Minibinder design against a Rhodococcus flavin-nucleotide-binding protein

Target, the flavin-nucleotide-binding protein from Rhodococcus sp. AW25M09: MIDAPEQDICVTVTLVDGLVLVRSAFHHSMNYRSAVLVGRPRRVEDADERIRALDAIVDQVVPGRSAYLRSHTRKELAATAVPALPMYEASVTSRSGGPVDDDLDIRQGDVEAGVVAVWEALGDAEPAADLAGTVPVPDHVDDGCRYALRG

Starting binder: HASPETIAEARRIFEHNRVLARVADAEDADKIDPFAPPGEPIDPDLGLYPNAPALTRPEGDRLWLLPQ

Predicted complex (target, then binder):
Amino acid sequence: MIDAPEQDICVTVTLVDGLVLVRSAFHHSMNYRSAVLVGRPRRVEDADERIRALDAIVDQVVPGRSAYLRSHTRKELAATAVPALPMYEASVTSRSGGPVDDDLDIRQGDVEAGVVAVWEALGDAEPAADLAGTVPVPDHVDDGCRYALRG
Amino acid sequence: HASPETIAEARRIFEHNRVLARVADAEDADKIDPFAPPGEPIDPDLGLYPNAPALTRPEGDRLWLLPQ
Repeated sequence: MIDAPEQDICVTVTLVDGLVLVRSAFHHSMNYRSAVLVGRPRRVEDADERIRALDAIVDQVVPGRSAYLRSHTRKELAATAVPALPMYEASVTSRSGGPVDDDLDIRQGDVEAGVVAVWEALGDAEPAADLAGTVPVPDHVDDGCRYALRG
Repeated sequence: HASPETIAEARRIFEHNRVLARVADAEDADKIDPFAPPGEPIDPDLGLYPNAPALTRPEGDRLWLLPQ
């Protein structure tokens, strides 16, 4: 058996949105959103597209960051492969809402139940040990990255 | 192929800030044996290895990956 010349990959992200607290251990769950994309990755050959991809990925992680940084070097671009995957074969699985309990446990009425939201936040910046003491933390690090992006 | 609504929802999930995606061979995505010898790379020229994390960015009808 030999692998196909180009293999399909499966790319998955799962986001946890909440803890679902239920009146019995058996029914405990989480709220979540999960996406899966399946397809054949292709190398991005165009250098300008690779630049845009690197910058866009950095800006997705830290909005405003790529404009603050120096341009990429030719060596960096030559060393960087950016796979791209067509977005045709996607699926999404999710759970939202509150606890689902057996009627017996509801009637008992003495056990806490509900949803505790889960969200992320950024802590304070910890400057690099080799950073000169006069270099300020830019606004895109200090202010703009504190929100959790829950969707 | 997925519906436009499903693709739009997947896009929102893949563009979520600071989330690492997991990459796998589609044929073996759910059947990882942690005790087997290290498997073949999916595509070493693209930096794609089994269970490797990647940053993702949707762009148009494609998803850009940055394998970690």

All structures and changes in binding described here are computed predictions, and none is confirmed by measurement.

Trial 1. H1→F/R22→E/R62→F is applied to the starting binder, the first template. Binder H1 hydrogen-bonds to target E89, R22 pairs its backbone with target T12, and R62 forms a salt bridge with target E49. Owing to these mutations, the complex is predicted to weaken greatly. No reliable pose emerges, so the loss cannot be traced to particular contacts.

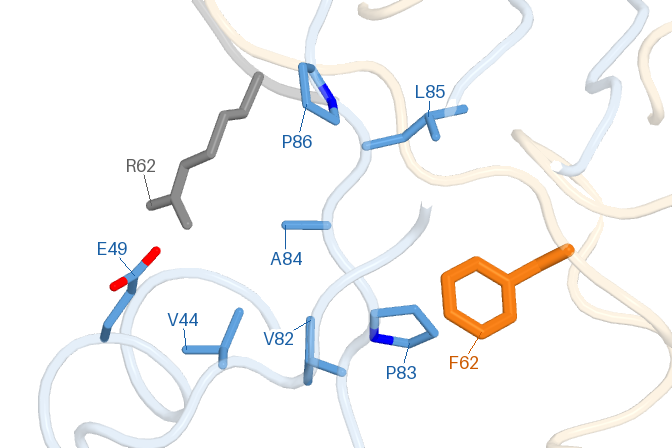
R62→F, overlaid on the earlier pose near target E49, A84 and P86, with the old side chain gray, the new one orange and target residues blue. In every panel, a dashed line is a polar contact in that particular model; some don't hold up in repeat predictions, and the text doesn't count them.

Trial 2. D43→W/D45→E alters a binder loop, where D43 has no stable contact and the D45 backbone hydrogen-bonds to target R43. The predicted outcome is a gain of affinity, and the variant becomes the template. W43 lies against target A4, P5, P41, R42 and R43, while E45 touches target I2 and gives up the hydrogen bond. A broad ring covering prolines and arginine stems is a plausible source of the gain, though neither mutation is tested alone.

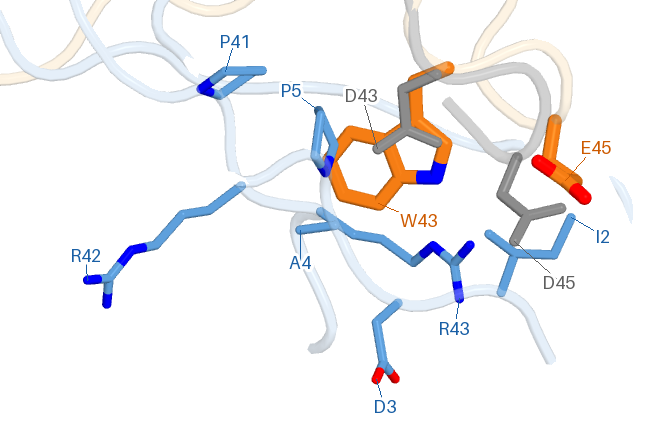
D43→W/D45→E beside target I2, A4, P5, P41, R42 and R43.

Trial 3. D25→P/P50→R/W64→R changes three strand positions. Binder D25 grazes target Q7 and D8, P50 has no lasting contact, and W64 hydrogen-bonds to target E49 while resting on R52, A53, A56 and V82. According to the prediction, the variant binds better than the template, which it replaces. R64 covers less surface but forms a salt bridge with target E49. P25 only brushes target Q7 to C10, and R50 stays clear. The charge pair may help, or proline may stiffen the binder, but the contacts do not settle which.

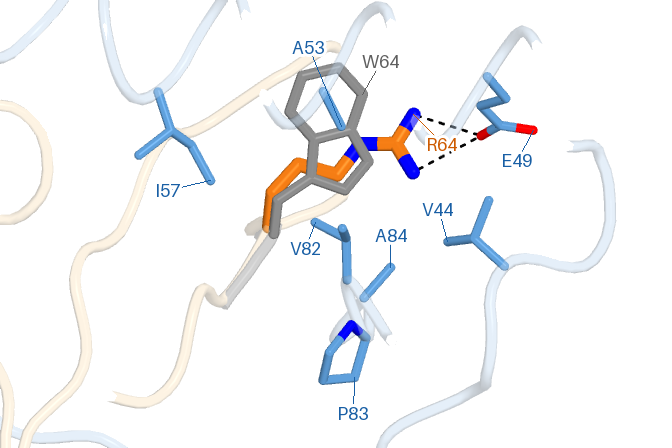
W64→R near target E49, A53, I57 and V82.

Trial 4. In H16→E/R64→Y, binder H16 starts on the helix against target L15, and R64 against target E49 and A53. The computed verdict is improved binding, and both mutations pass into the template. E16 keeps its contact and adds a salt bridge to target R33. Y64 hydrogen-bonds to target E49 and nestles among V44, A53, I57, V82 and A84. Tyrosine seems to suit this site because its ring fills a nonpolar hollow while its hydroxyl meets the acid at the rim. The new salt bridge may share the credit.

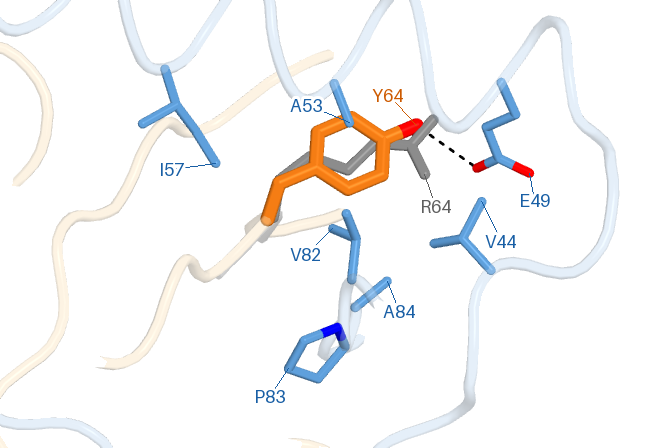
R64→Y among target V44, E49, A53, I57, V82 and A84.

Trial 5. R11→K/P58→I/Y64→R replaces two binder residues that touch target M87, along with the tyrosine in the hollow. The predicted binding call is weakened relative to the template. K11 and I58 still reach target M87. R64 restores the salt bridge to target E49, but loses V44 and V82 and sits near the positive R42. Arginine appears workable here but less suitable than tyrosine, although the other mutations may contribute.

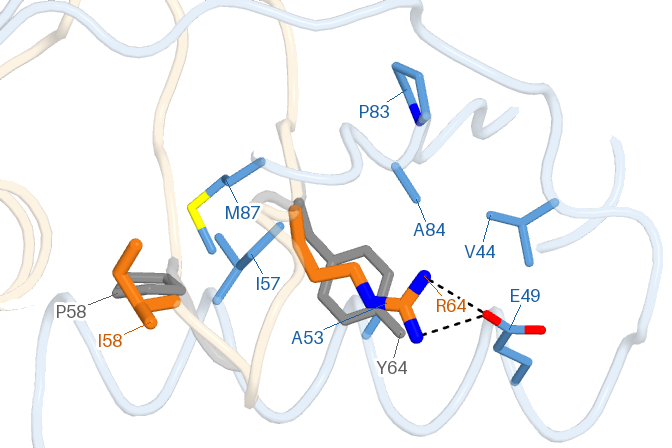
Y64→R/P58→I with target V44, E49, A53, I57, A84 and M87.

Trial 6. T6→W/A26→L enlarges two small binder residues. Helix residue T6 touches target A90, while loop residue A26 pairs its backbone with target D8 and lies against I9. Grafting these mutations onto the template is predicted to loosen its grip. W6 contacts target S91 instead of A90, and L26 keeps the backbone bond but trades target I9 for V38. The extra bulk may displace existing packing rather than add to it.

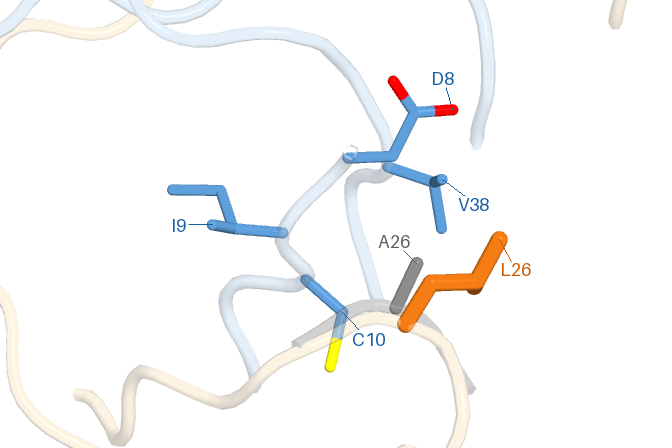
A26→L beside target D8, I9, C10 and V38.

Trial 7. F14→M/P67→L affects the binder's helix and last strand. F14 sits on target V11, V13, A35 and L37, and P67 rests on target P83. Owing to this pair, the modelled complex weakens. M14 retains target V13 and L37 but loses V11 and A35, and L67 finds no stable partner. A flexible methionine probably covers this nonpolar sheet less well than a flat ring, though the lost proline contact could also matter.

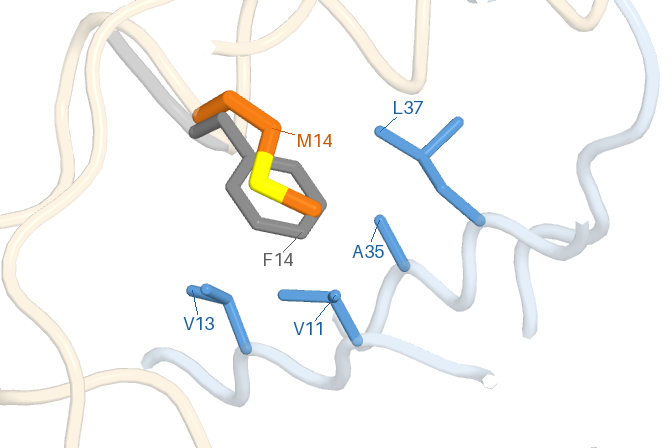
F14→M over target V11, V13, A35 and L37.

Trial 8. L55→Q/L65→M replaces two strand leucines of the binder. L55 touches target I57 and V61, while L65 meets target P83 through both packing and a backbone hydrogen bond. The predicted outcome is essentially no change in affinity, and the template stays. Q55 loses target V61, whereas M65 keeps its P83 contacts and adds I9 and A84. Either both positions are tolerant or a loss and a gain cancel.

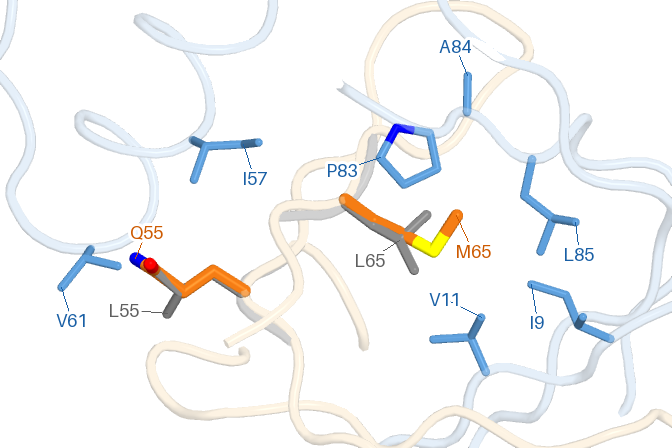
L65→M/L55→Q near target I9, I57, V61, P83 and A84.

Trial 9. L55→M/L65→I revisits the same leucines, which lie on target I57 and V61 and on target P83, respectively. According to the prediction, the variant binds much like the template and is not carried forward. M55 also loses target V61, and I65 preserves the P83 contacts without adding any. This favors tolerance as the explanation, with the V61 contact apparently contributing little.

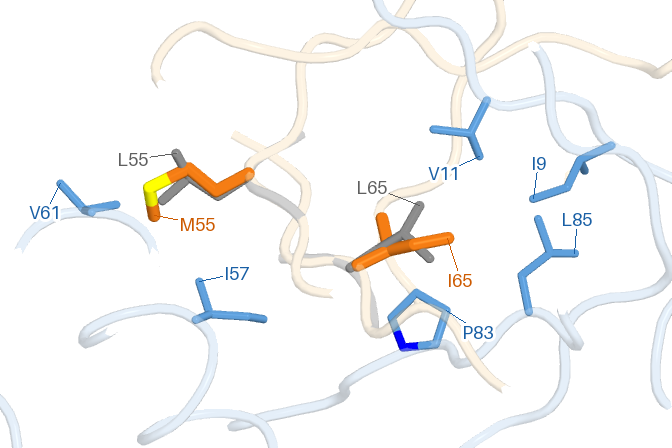
L65→I/L55→M near target I57, V61, P83 and L85.

Trial 10. R57→I/R62→H removes two binder arginines. R57 lies along target A56, I57 and Q60 and hydrogen-bonds to Q60, while R62 pairs with target E49 but sits near the like-charged R42. The computed verdict is roughly unchanged binding, so the template stands. The new isoleucine keeps the packing without the hydrogen bond. H62 loses the salt bridge, but hydrogen-bonds to target R42 and touches A84, L85 and P86. These contacts and relief from repulsion may offset the losses.

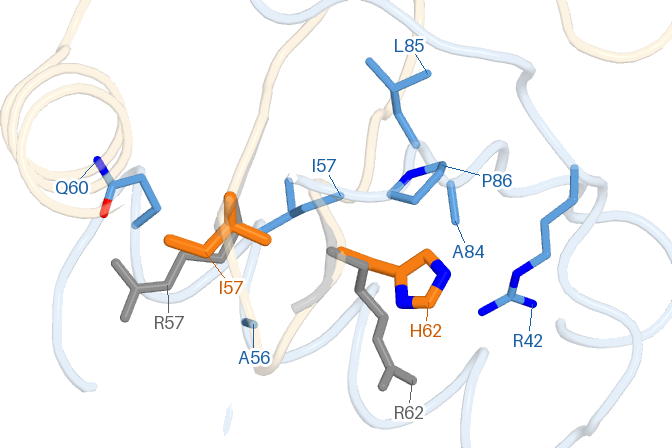
R62→H/R57→I with target R42, A56, I57, Q60, A84, L85 and P86.

Trial 11. A24→P/L65→W changes two binder residues that pair through their backbones, A24 with target C10 and L65 with target P83. The predicted binding call is greatly weakened relative to the template. P24 still touches target C10, but the hydrogen bond is gone, consistent with proline's lack of an amide hydrogen. W65 keeps its bond and spreads onto target I9, P41, A84 and L85, while binder I42 and L48 lose contacts with target I9 and P83, respectively. Broken strand pairing is a likely cause, perhaps compounded by crowding.

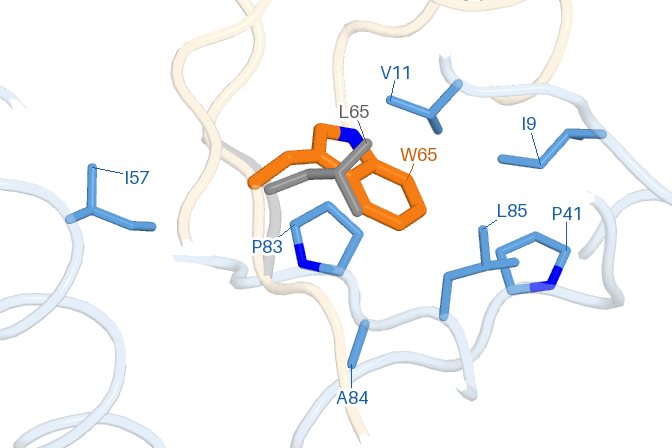
L65→W among target I9, P41, P83, A84 and L85.

Trial 12. In A10→E/L63→A, binder A10 starts in faint contact with target A35, L37, A90 and V92. L63 packs against target V11, L37 and M87 and pairs its backbone with L85. Grafting these mutations onto the template loosens its predicted grip. A63 keeps the backbone bond but no longer reaches target V11 or L37, and E10 presses against target A35, M87 and A90. An emptied pocket and a charge in nonpolar surroundings could both be costly.

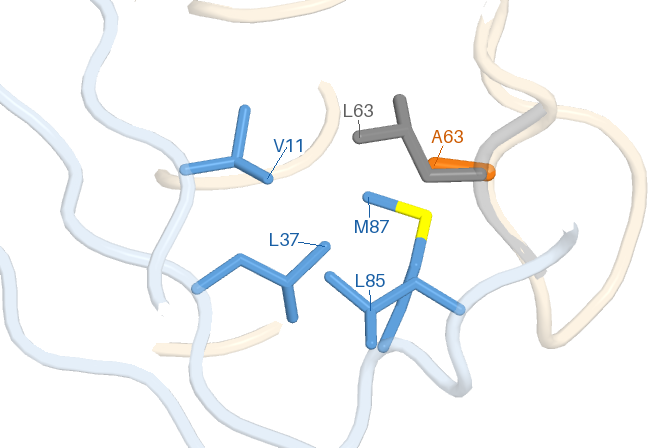
L63→A beside target V11, L37, L85 and M87.

Trial 13. A10→W/N17→M changes the same lightly contacting alanine, plus binder N17, which touches target V13 and bonds through its backbone to target Q60. Owing to these mutations, the complex is expected to weaken sharply. W10 meets target L37, M87 and A90, and M17 loses the Q60 bond. Binder T6 and I13 also lose contacts with target A90 and V13, respectively, suggesting that tryptophan props the helix away from the sheet.

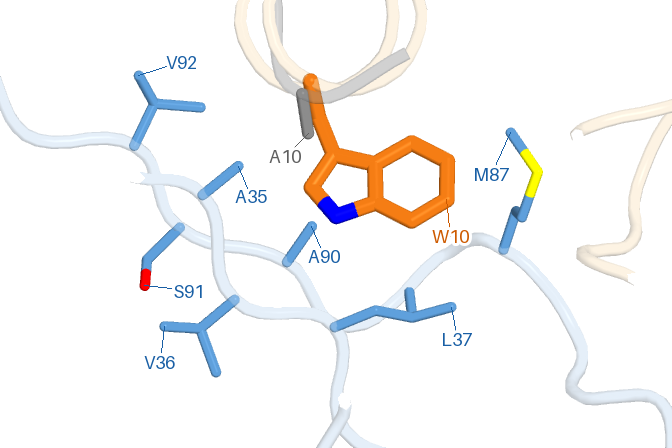
A10→W facing target A35, L37, M87, A90 and V92.

Trial 14. I7→F/R57→N/Y64→V replaces binder I7, which touches target Y88, R57, which lies along target A56, I57 and Q60, and Y64, which fills the hollow beside target E49. The predicted outcome is a large loss of affinity. V64 reaches only target A53, and N57 has no stable contact. F7 adds target M87 and A90, but the binder's first two residues lose backbone hydrogen bonds to target E89 and Y88. Shorter side chains probably leave the target helix poorly covered, and the disturbed N-terminus may add to the cost.

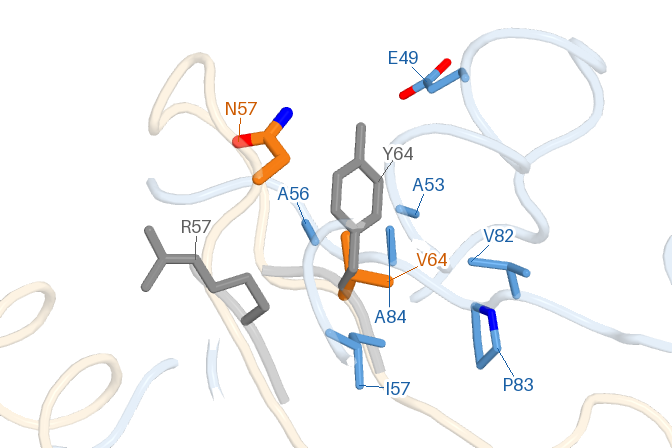
Y64→V/R57→N near target E49, A53, A56, I57 and V82.

Trial 15. A10→I/R22→W/R62→L changes the binder alanine facing the target sheet, the arginine whose backbone pairs with target T12, and the arginine bridging to target E49. According to the prediction, the variant binds far worse than the template. I10 packs against target A35, L37, A90 and V92, but binder T6 loses target A90 and F14 loses target A35, again suggesting crowding. W22 keeps the backbone bond. L62 touches only target P86 and, unlike histidine, offers no polar contact in place of the salt bridge.

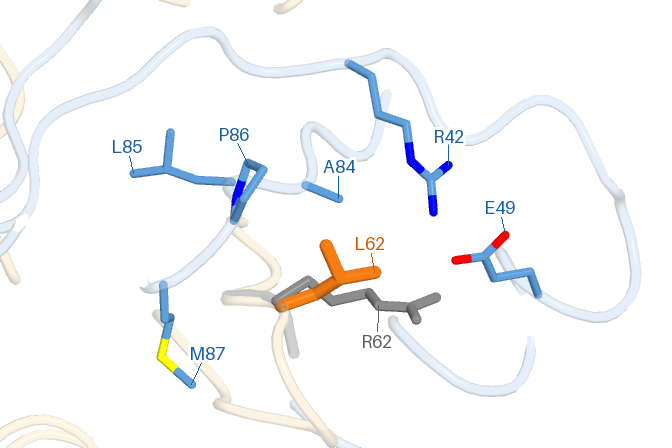
R62→L near target R42, E49, A84 and P86.

Trial 16. A10→H/F14→H/A29→E replaces binder A10 and F14, which face the nonpolar sheet around target A35 and L37, and A29, which touches target C10. The computed verdict is greatly reduced binding. The variant has no dependable pose, so its contacts cannot explain the result. Polar rings on the helix's nonpolar face are one plausible cause.

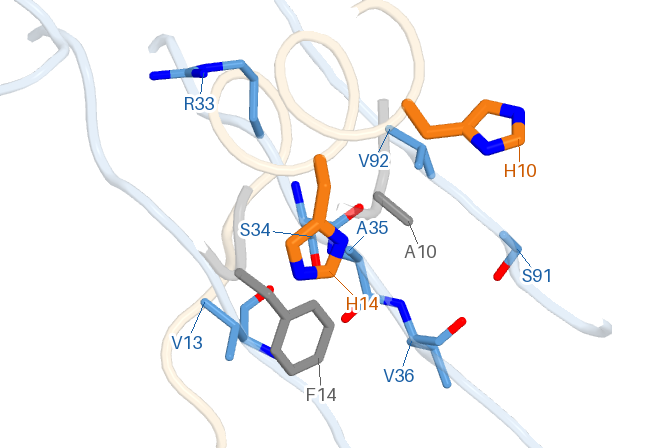
F14→H/A10→H, overlaid on the earlier pose near target V13, A35 and V92.

The best design is the template from trial 4, carrying H16→E/D25→P/D43→W/D45→E/P50→R/W64→Y. It is predicted to bind far better than the starting binder, and its modelled interface is confident.

Final binder: HASPETIAEARRIFEENRVLARVAPAEDADKIDPFAPPGEPIWPELGLYRNAPALTRPEGDRLYLLPQ

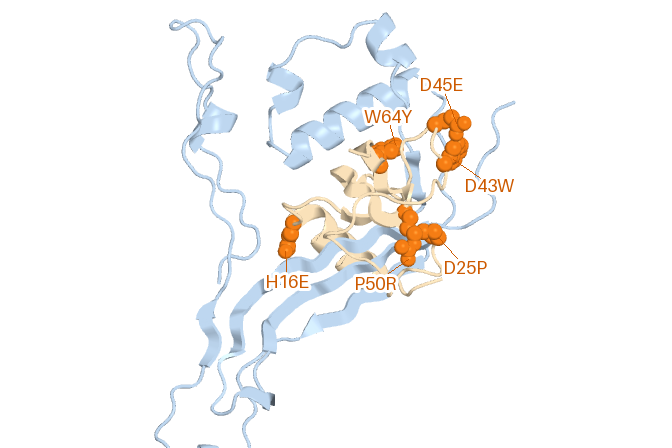
The final complex, with the target pale blue, the binder pale orange and the side chains that differ from the start as orange spheres.

The predictions favor a binder that pairs its backbone with the target's strands and covers the neighboring nonpolar surfaces. Binder positions 22, 24 and 26 pair with target T12, C10 and D8, and positions 61, 63 and 65 with target M87, L85 and P83, so proline is best avoided where an amide hydrogen is needed. The favored side chains are phenylalanine at 14 and leucine at 63 over target V11 and L37, tyrosine at 64 beside target E49, tryptophan at 43 near target P5 and P41, and glutamate at 16 opposite target R33.

Position 10 appears to need a small residue, since every variant enlarging it is predicted to bind worse, and added bulk at 6 and 26 also looks unhelpful. Position 55 tolerates glutamine or methionine, and 65 methionine or isoleucine. Position 57 seems to need enough nonpolar surface to lie along the target helix, and 62 a side chain capable of polar contacts. Every trial combines mutations, so these preferences remain inferences.